Interviewer: The target is a YbjN domain-containing protein from Alphaproteobacteria, possibly a single domain of it: MTDYSDIIDRLEKADGPSRELDSRVWVAANPDDLIIENDQHHGQGTVQFSGGGFARDRFKLCEMYTASLDAAIALTEKLLPEHGRMHSKGRLAIDEPLYGVKLYEHELCVGEDPHEIAEAEHDSEPIAILIALFRALQAHGRTDNQ

The starting design is a 77-residue minibinder: MEIKYPGEFELTYVSPKIEVTLSARLEEDGTLYIYNEDGEEIAYYTYDSEDVLEAIEELIEEFEEALFKRARKLLAQ

Folding the sequences together gives this model.
């Protein structure tokens, strides 16, 4: 069972790109990988791959999810390949976030209304996408109710 | 809450089958104009609102509905 509450909270509080957040997104998106604390110098984790081996410098291996729109989109399409999404850009009120993202359960179907499963807003579009992504993954994990 | 005029807003729907973008401009007279990807006006909505927040929410819903109508039309081709 995967609980995405921590990564969602961290992304919501972020005010810009972060390599630390990128590595947390990477681990959260790949739950078979583990963070192993095996270096006592600075608290940096080592990522264990499911096929074996370790990555001592995770920042060289993980994508720039919080800085790159393409990386955030690619992750979303990888994890939710048959889902529609809506991106919004712009403000109708001065204090609103600049970007919004909504994720839907399925492709648009003729004769049915879209079923939204998650949404997020943020001044950074990659971060808005990532929040919406993990909210959608959380909703799927909780649809069987507990 | 303070509205910025003209309000400019863009929606893009993306799926494995389709990608559709519409843009909108909200003018001070309460008219929301909707444009396709070529910049052609394809719809407009007006409101005679007594409550600005409620009117904005209704306009956003109309804009989203216009986007889905456009997306469904393209999918049906």
């Amino acid at each position: 069972m995967t609980d995405y509450s921590d990564i969602i909270d961290r992304l919501e509080k972020a005010d810009g790109p972060s390599r630390e957040l990128d590595s947390r997104v990477w681990v959260a998106a790949n739950p078979d990988d583990l963070i192993i604390e095996n270096d006592q110098h600075h608290g940096q984790g080592t990522v264990q791959f499911s096929g074996g081996g370790f990555a001592r410098d995770r920042f060289k291996l993980c994508e720039m999810y919080t800085a790159s729109l393409d990386a955030a989109i690619a992750l979303t399409e990888k994890l939710l390949p048959e889902h529609g999404r809506m991106h919004s850009k712009g403000r109708l009120a001065i204090d609103e976030p600049l970007y919004g993202v909504k994720l839907y359960e399925h492709e648009l179907c003729v004769g049915e209304d879209p079923h939204e499963i998650a949404e997020a807003e943020h001044d950074s579009e990659p971060i808005a996408i990532l929040i919406a992504l993990f909210r959608a993954l959380q909703a799927h994990g909780r649809t069987d109710n507990q | 809450m303070e509205i910025k005029y003209p309000g400019e807003f863009e929606l893009t729907y993306v799926s494995p089958k389709i990608e559709v973008t519409l843009s909108a401009r909200l003018e001070e007279d309460g008219t929301l104009y909707i444009y396709n990807e070529d910049g052609e006006e394809i719809a407009y909505y007006t409101y005679d609102s007594e409550d600005v927040l409620e009117a904005i929410e209704e306009l956003i819903e109309e804009f989203e509905e216009a986007l889905f109508k456009r997306a469904r039309k393209l999918l049906a081709q």

How does it sit?

Designer: Its first strand pairs with the target's strand from Arg85 to Lys89, while its helix lies against the target's Met86, Leu92 and Leu108. Residues numbered above 77 always belong to the target, and every substitution is in the binder. All structures and binding outcomes here are computed predictions, not measurements.

Interviewer: What about valine 14 to threonine with arginine 72 to tyrosine?

Designer: Val14 pairs backbones with Arg85 and rests on it; Arg72 touches Leu108 and hydrogen-bonds to Glu112's backbone. The modelled interaction is essentially unchanged, so the start remains the incumbent. Both bonds survive, and Tyr72 adds contact with Cys109 and Val110.

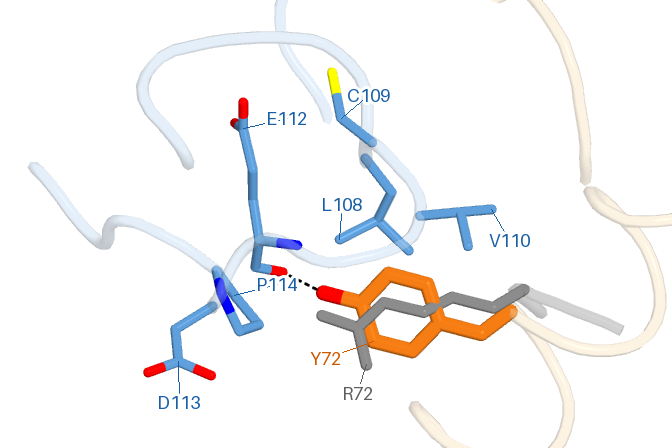
Arginine 72 to tyrosine near target Leu108, Cys109 and Val110, with the old side chain gray, the new orange and the target blue. Throughout, dashed lines are the polar contacts of just the one model drawn; the text goes by what most predictions agree on, which may be fewer bonds.

Interviewer: Phenylalanine 9 to glycine, threonine 12 to serine, tyrosine 13 to histidine and isoleucine 60 to valine?

Designer: Phe9 covers Ser88 through Gly90 and Leu92, Thr12 pairs with His87, Tyr13 contacts Gly84, Arg85, Tyr104 and Leu108, and Ile60 meets Leu92. This mutant underperforms badly in silico. Gly9 and Val60 hardly reach the target, and His13 loses Tyr104, so reduced nonpolar coverage is a likely cause.

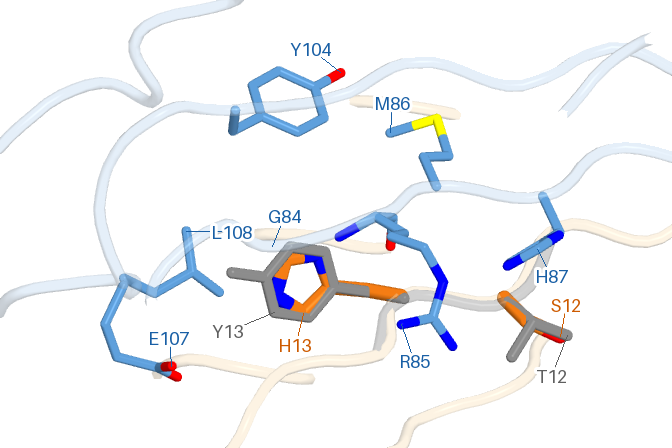
Tyrosine 13 to histidine and threonine 12 to serine near target Arg85, His87 and Leu108.

Interviewer: Methionine 1 to phenylalanine and isoleucine 56 to leucine?

Designer: These lie against Ala93 and Leu92 respectively. The modelled interaction holds level. Each replacement keeps its partner, suggesting some latitude in nonpolar shape.

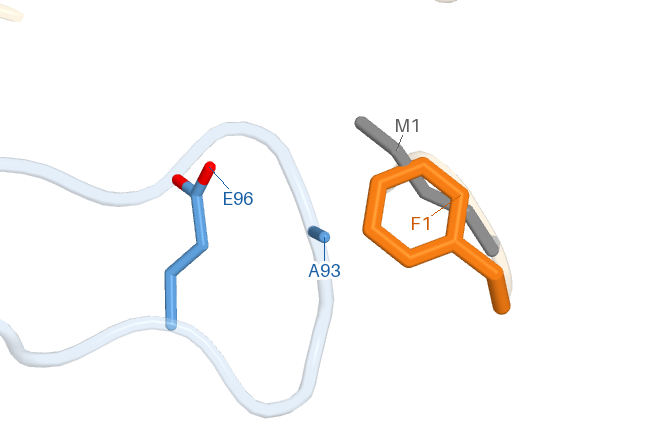
Methionine 1 to phenylalanine beside target Ala93 and Glu96.

Interviewer: Isoleucine 3 to leucine, glycine 7 to valine, tyrosine 13 to glutamine and phenylalanine 68 to isoleucine?

Designer: Ile3 and Gly7 graze Leu92, while the rings of Tyr13 and Phe68 both touch Tyr104 and Leu108. The modelled interaction gets weaker. Val7 gains packing on Leu92, but Gln13 only skims the surface and Ile68 misses Tyr104. Losing the rings probably outweighs that gain.

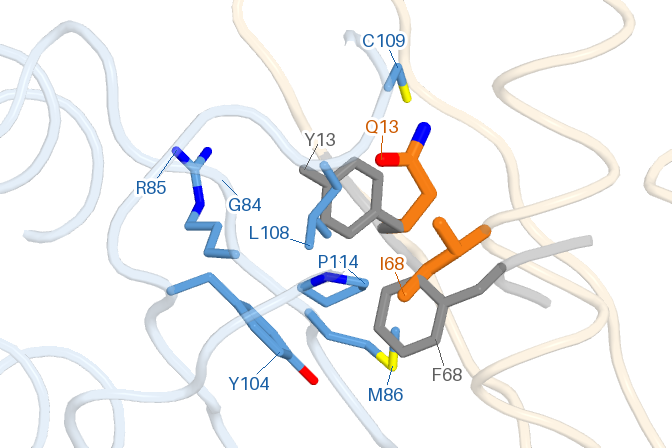
Tyrosine 13 to glutamine and phenylalanine 68 to isoleucine near target Tyr104 and Leu108.

Interviewer: Isoleucine 3 to valine and threonine 12 to isoleucine?

Designer: Ile3 brushes Leu92 and Ala93, and Thr12 bonds to His87 through its backbone. In silico, the mutant ties with the incumbent. Val3 settles on Leu92 and Ile12 keeps the bond, which needs no particular side chain.

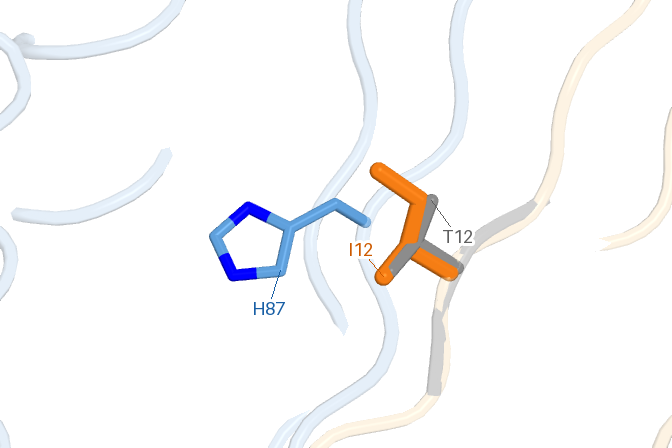
Threonine 12 to isoleucine opposite target His87.

Interviewer: Glutamate 2 to valine and isoleucine 18 to arginine?

Designer: Glu2 rests on Ile94 and pairs with its backbone; Ile18 grazes Glu107. The pair underperforms in silico. Val2 keeps the same contacts and Arg18 finds no stable partner, which leaves the decline largely unexplained.

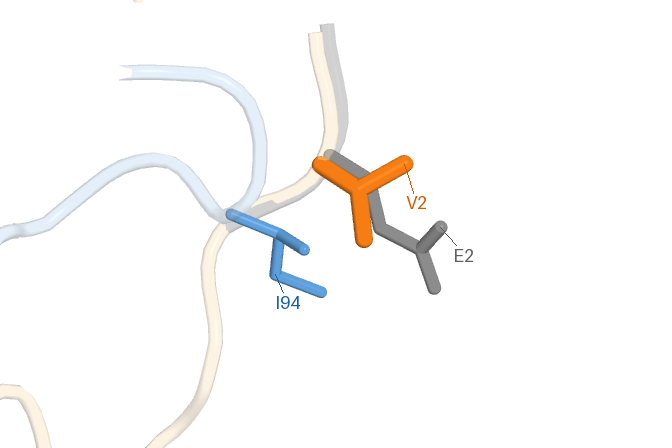
Glutamate 2 to valine beside target Ile94.

Interviewer: Valine 14 to proline and phenylalanine 68 to tyrosine?

Designer: Val14 pairs with Arg85, and Phe68 lies against Tyr104, Leu108 and Pro114. The modelled interaction gets much weaker. Tyr68 hydrogen-bonds to Tyr104 but leaves Pro114, and Pro14 loses the strand pairing. Proline has no amide hydrogen to donate, making it the likelier culprit.

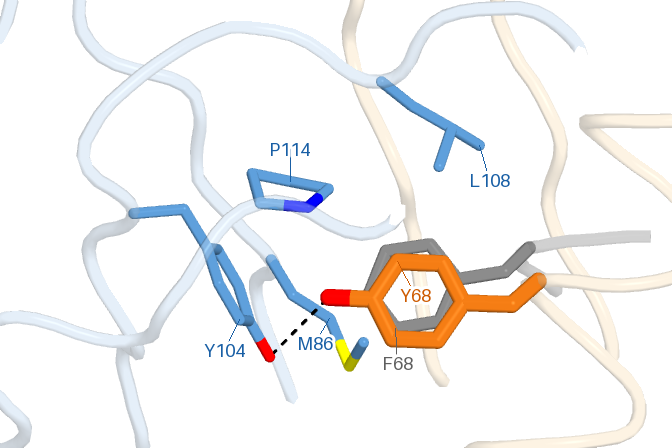
Phenylalanine 68 to tyrosine among target Met86, Tyr104, Leu108 and Pro114.

Interviewer: Lysine 4 to glutamate and alanine 71 to serine?

Designer: Lys4 sits lightly by Leu92 and Ile94, and Ala71 by Leu108. This mutant outperforms the start in silico and becomes the incumbent. The new residues remain marginal, but the binder's Ile3, Phe9 and Pro16 gain packing on Leu92, Arg91 and Glu107 respectively. The benefit may be indirect.

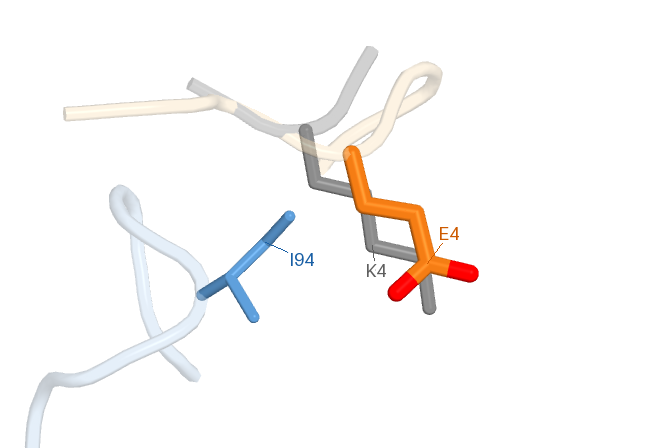
Lysine 4 to glutamate near target Ile94.

Interviewer: Asparagine 36 to aspartate and isoleucine 60 to lysine?

Designer: Neither has a consistent contact in the new incumbent. The modelled interaction stays about the same. Lys60 lies on Leu92 and forms a salt bridge with Glu96, but the binder's Lys17 loses its bridge to Glu107, perhaps cancelling the gain.

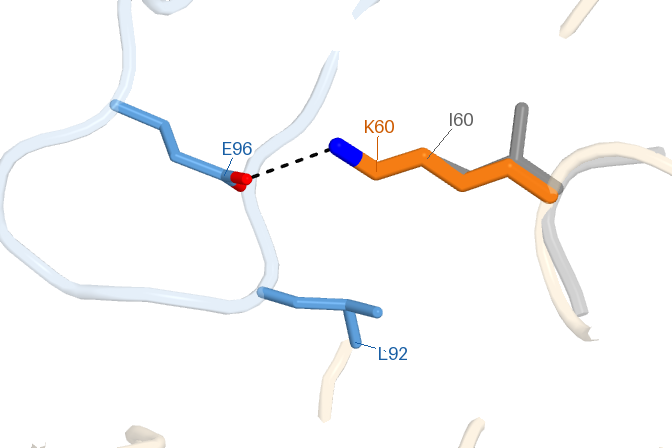
Isoleucine 60 to lysine near target Leu92 and Glu96.

Interviewer: Glutamate 8 to aspartate, valine 14 to phenylalanine, lysine 17 to methionine and phenylalanine 68 to lysine?

Designer: Glu8 skims Lys89 and Gly90, Val14 pairs with Arg85, Lys17 bridges to Glu107, and Phe68 covers Tyr104, Leu108 and Pro114. In silico, the mutant underperforms by a wide margin. Phe14 keeps the pairing, but Met17 cannot form a salt bridge. Lys68 loses Tyr104 and brings charge to a nonpolar patch, plausibly a further cost.

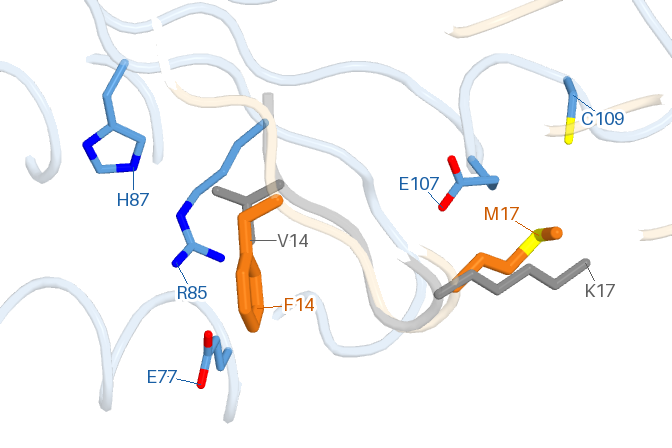
Valine 14 to phenylalanine and lysine 17 to methionine near target Arg85, Glu107 and Cys109.

Interviewer: Glutamate 8 to isoleucine, glutamate 10 to lysine, proline 16 to glutamate and arginine 72 to leucine?

Designer: Glu8 grazes Lys89, whose backbone pairs with Glu10. Pro16 rests on Glu107, and Arg72 touches Leu108 and bonds to the backbones of Cys109 and Glu112. The modelled interaction gets far weaker. Glu16 sits near Glu82 and Glu107, where repulsion is likely, and Leu72 loses its hold on the target.

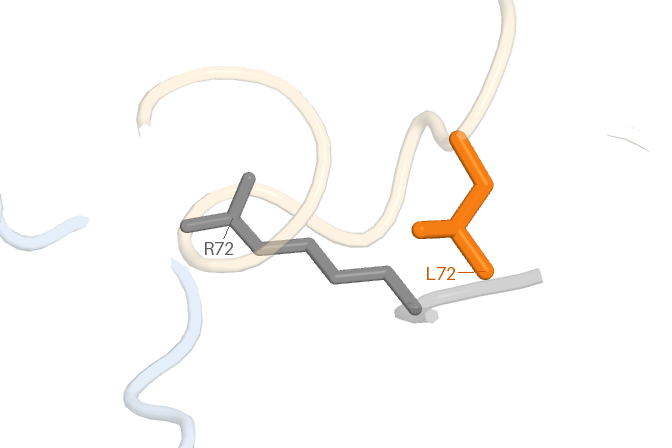
Arginine 72 to leucine, with the old binder laid onto the new pose.

Interviewer: Tyrosine 13 to tryptophan, serine 15 to lysine, isoleucine 56 to leucine and arginine 72 to methionine?

Designer: Tyr13 and Arg72 flank Leu108, Ser15 touches Glu107, and Ile56 meets Leu92. This combination underperforms severely in silico. No reliable binding pose emerges, so there are no contacts to interpret. Leu56 is tolerated in an earlier mutant, which points toward the other substitutions.

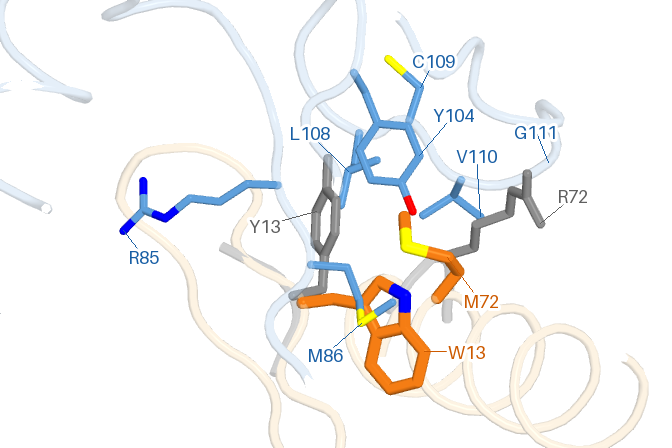
Tyrosine 13 to tryptophan and arginine 72 to methionine near target Arg85, Tyr104 and Leu108.

Interviewer: Glutamate 2 to valine and tyrosine 13 to aspartate?

Designer: Glu2 now only brushes Ile94 and its neighbours, while Tyr13 lies among Gly84, Arg85, Tyr104 and Leu108 and bonds to Leu108's backbone. The modelled interaction gets drastically weaker, with no dependable pose. A short acid probably cannot replace the ring, though Val2 may contribute.

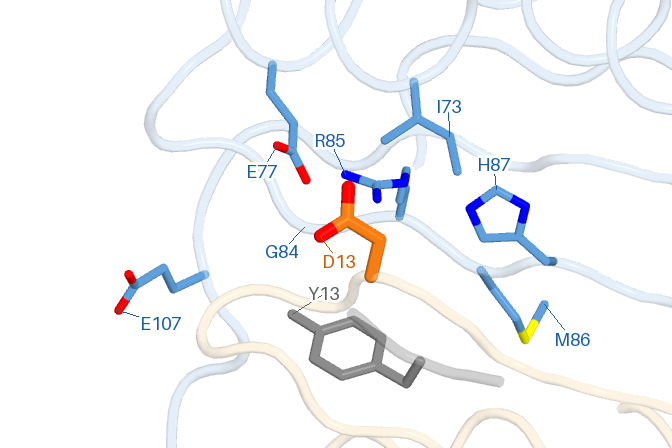
Tyrosine 13 to aspartate, laid onto the earlier design's pose near target Gly84, Arg85 and Met86.

Interviewer: Glutamate 2 to lysine, glutamate 8 to lysine, phenylalanine 9 to leucine and valine 52 to aspartate?

Designer: Both glutamates are marginal, Phe9 covers Gly90 through Leu92, and Val52 has no regular partner. The mutant outperforms the incumbent in silico and replaces it. Lys2 pairs backbones with Ile94 and Lys8 with Arg91, while Leu9 keeps Gly90 and Leu92. A closer fit along this target loop is the likely reason, though no single substitution can take the credit.

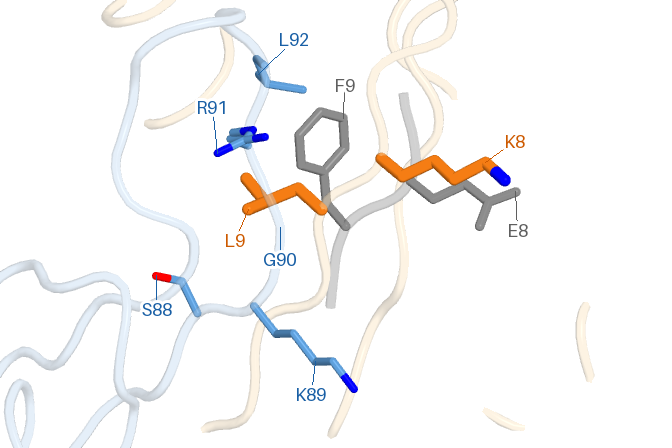
Phenylalanine 9 to leucine and glutamate 8 to lysine along target Ser88 through Leu92.

Interviewer: Isoleucine 3 to glycine, glutamate 10 to aspartate, proline 16 to arginine and leucine 32 to proline?

Designer: Ile3 and Leu32 graze Leu92, Glu10 pairs with Lys89, and Pro16 rests on Glu82 and Glu107. The modelled interaction gets much weaker. Arg16 gains a salt bridge to Glu107, but the binder's Lys2 and Glu4 lose their backbone bonds to Ile94 and Leu92. Flexible Gly3 or strand-breaking Pro32 may unsettle that end.

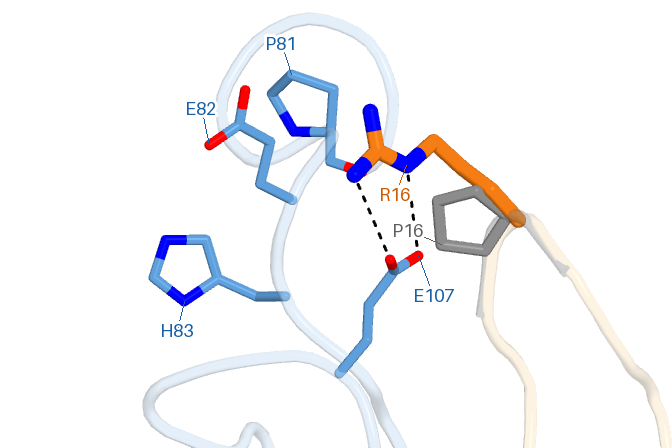
Proline 16 to arginine near target Pro81, Glu82 and Glu107.

Interviewer: Leucine 9 to isoleucine and leucine 32 to valine?

Designer: Leu9 sits on Gly90 and Leu92, which Leu32 just reaches. In silico, the pair underperforms heavily. Both replacements lose Leu92, and the binder's Lys8 loses its bond to Arg91. Branching next to the backbone may suit this spot poorly.

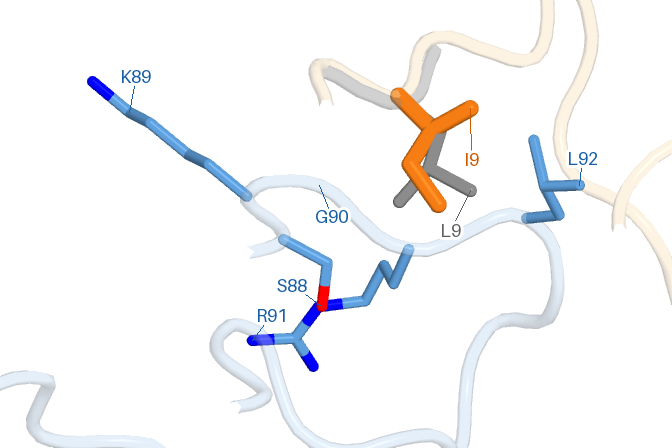
Leucine 9 to isoleucine beside target Gly90, Arg91 and Leu92.

Interviewer: Leucine 9 to phenylalanine, glutamate 64 to aspartate, phenylalanine 68 to serine and serine 71 to aspartate?

Designer: Leu9 meets Gly90 and Leu92, Glu64 touches Met86 and bridges to Lys102, Phe68 covers Met86, Tyr104, Leu108 and Pro114, and Ser71 skims Leu108. The modelled interaction gets far weaker. Phe9 still packs, but the shorter Asp64 loses the bridge and Ser68 leaves its patch bare, so the helix probably loses its grip.

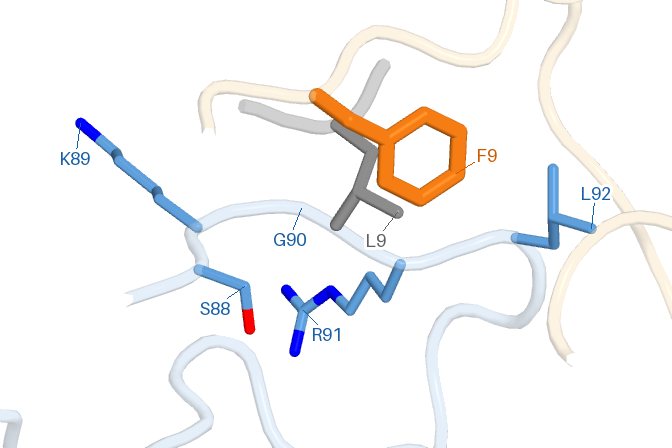
Leucine 9 to phenylalanine beside target Gly90, Arg91 and Leu92.

Interviewer: Proline 16 to alanine and leucine 32 to lysine?

Designer: Pro16 lies on Glu82 and Glu107, and Leu32 brushes Leu92. This mutant underperforms sharply in silico. Ala16 trades its packing for a backbone bond to Glu107, while Lys32 and the binder's Leu9 both lose Leu92. Leu32 may brace that region, although it never changes alone.

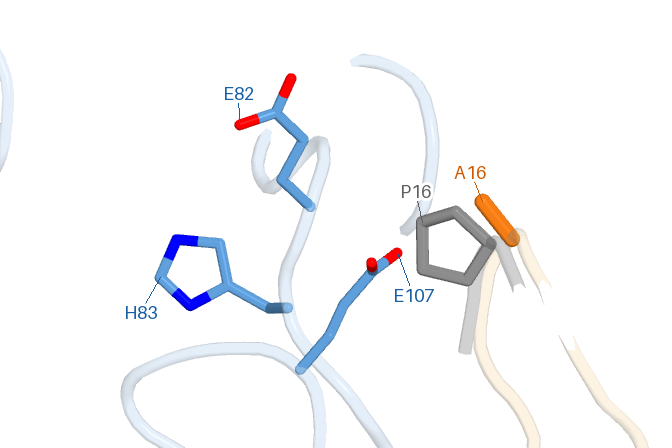
Proline 16 to alanine near target Glu82, His83 and Glu107.

Interviewer: Methionine 1 to glycine and leucine 53 to glutamate?

Designer: Met1 rests on Ala93, and Leu53 makes no lasting contact. The modelled interaction hardly moves, and the incumbent stays. Gly1 merely grazes Ala93, so that packing seems dispensable.

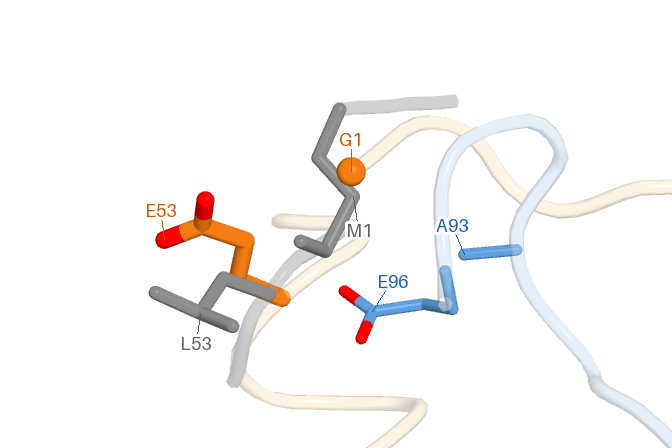
Methionine 1 to glycine and leucine 53 to glutamate, with target Ala93 and Glu96.

Interviewer: Which design comes out on top?

Designer: The one carrying Lys2, Glu4, Lys8, Leu9, Asp52 and Ser71. It far outperforms the start in silico, with a confidently predicted interface in which Glu4 also bridges to Arg91.

Its sequence is: MKIEYPGKLELTYVSPKIEVTLSARLEEDGTLYIYNEDGEEIAYYTYDSEDDLEAIEELIEEFEEALFKRSRKLLAQ

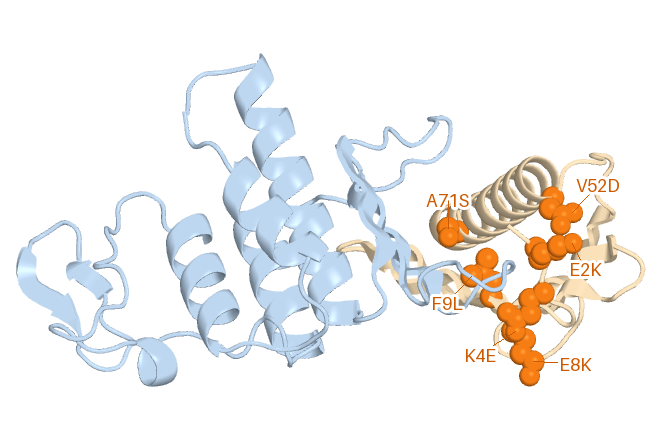
The final complex, with the target pale blue, the binder pale orange and side chains that differ from the start as orange spheres.

Interviewer: What does this target want from a binder?

Designer: The predictions favor backbone pairing from Arg85 to Ile94, through binder positions 14, 12, 10, 8, 4 and 2. They favor Tyr13 and Phe68 over the patch formed by Met86, Tyr104 and Leu108, and leucine at 9, or perhaps phenylalanine, against Leu92, supported by Leu32 and a nonpolar residue at 56. Around the edges, they favor Pro16 and Lys17 at Glu107, Glu64 reaching Lys102, and a long hydrogen-bonding residue at 72, arginine or tyrosine.

Most of this is inferred from combined substitutions. With that caution, the predictions argue against proline in the pairing strand, glycine or isoleucine at 9, an acid at 16, and small or charged replacements for the rings at 13 and 68.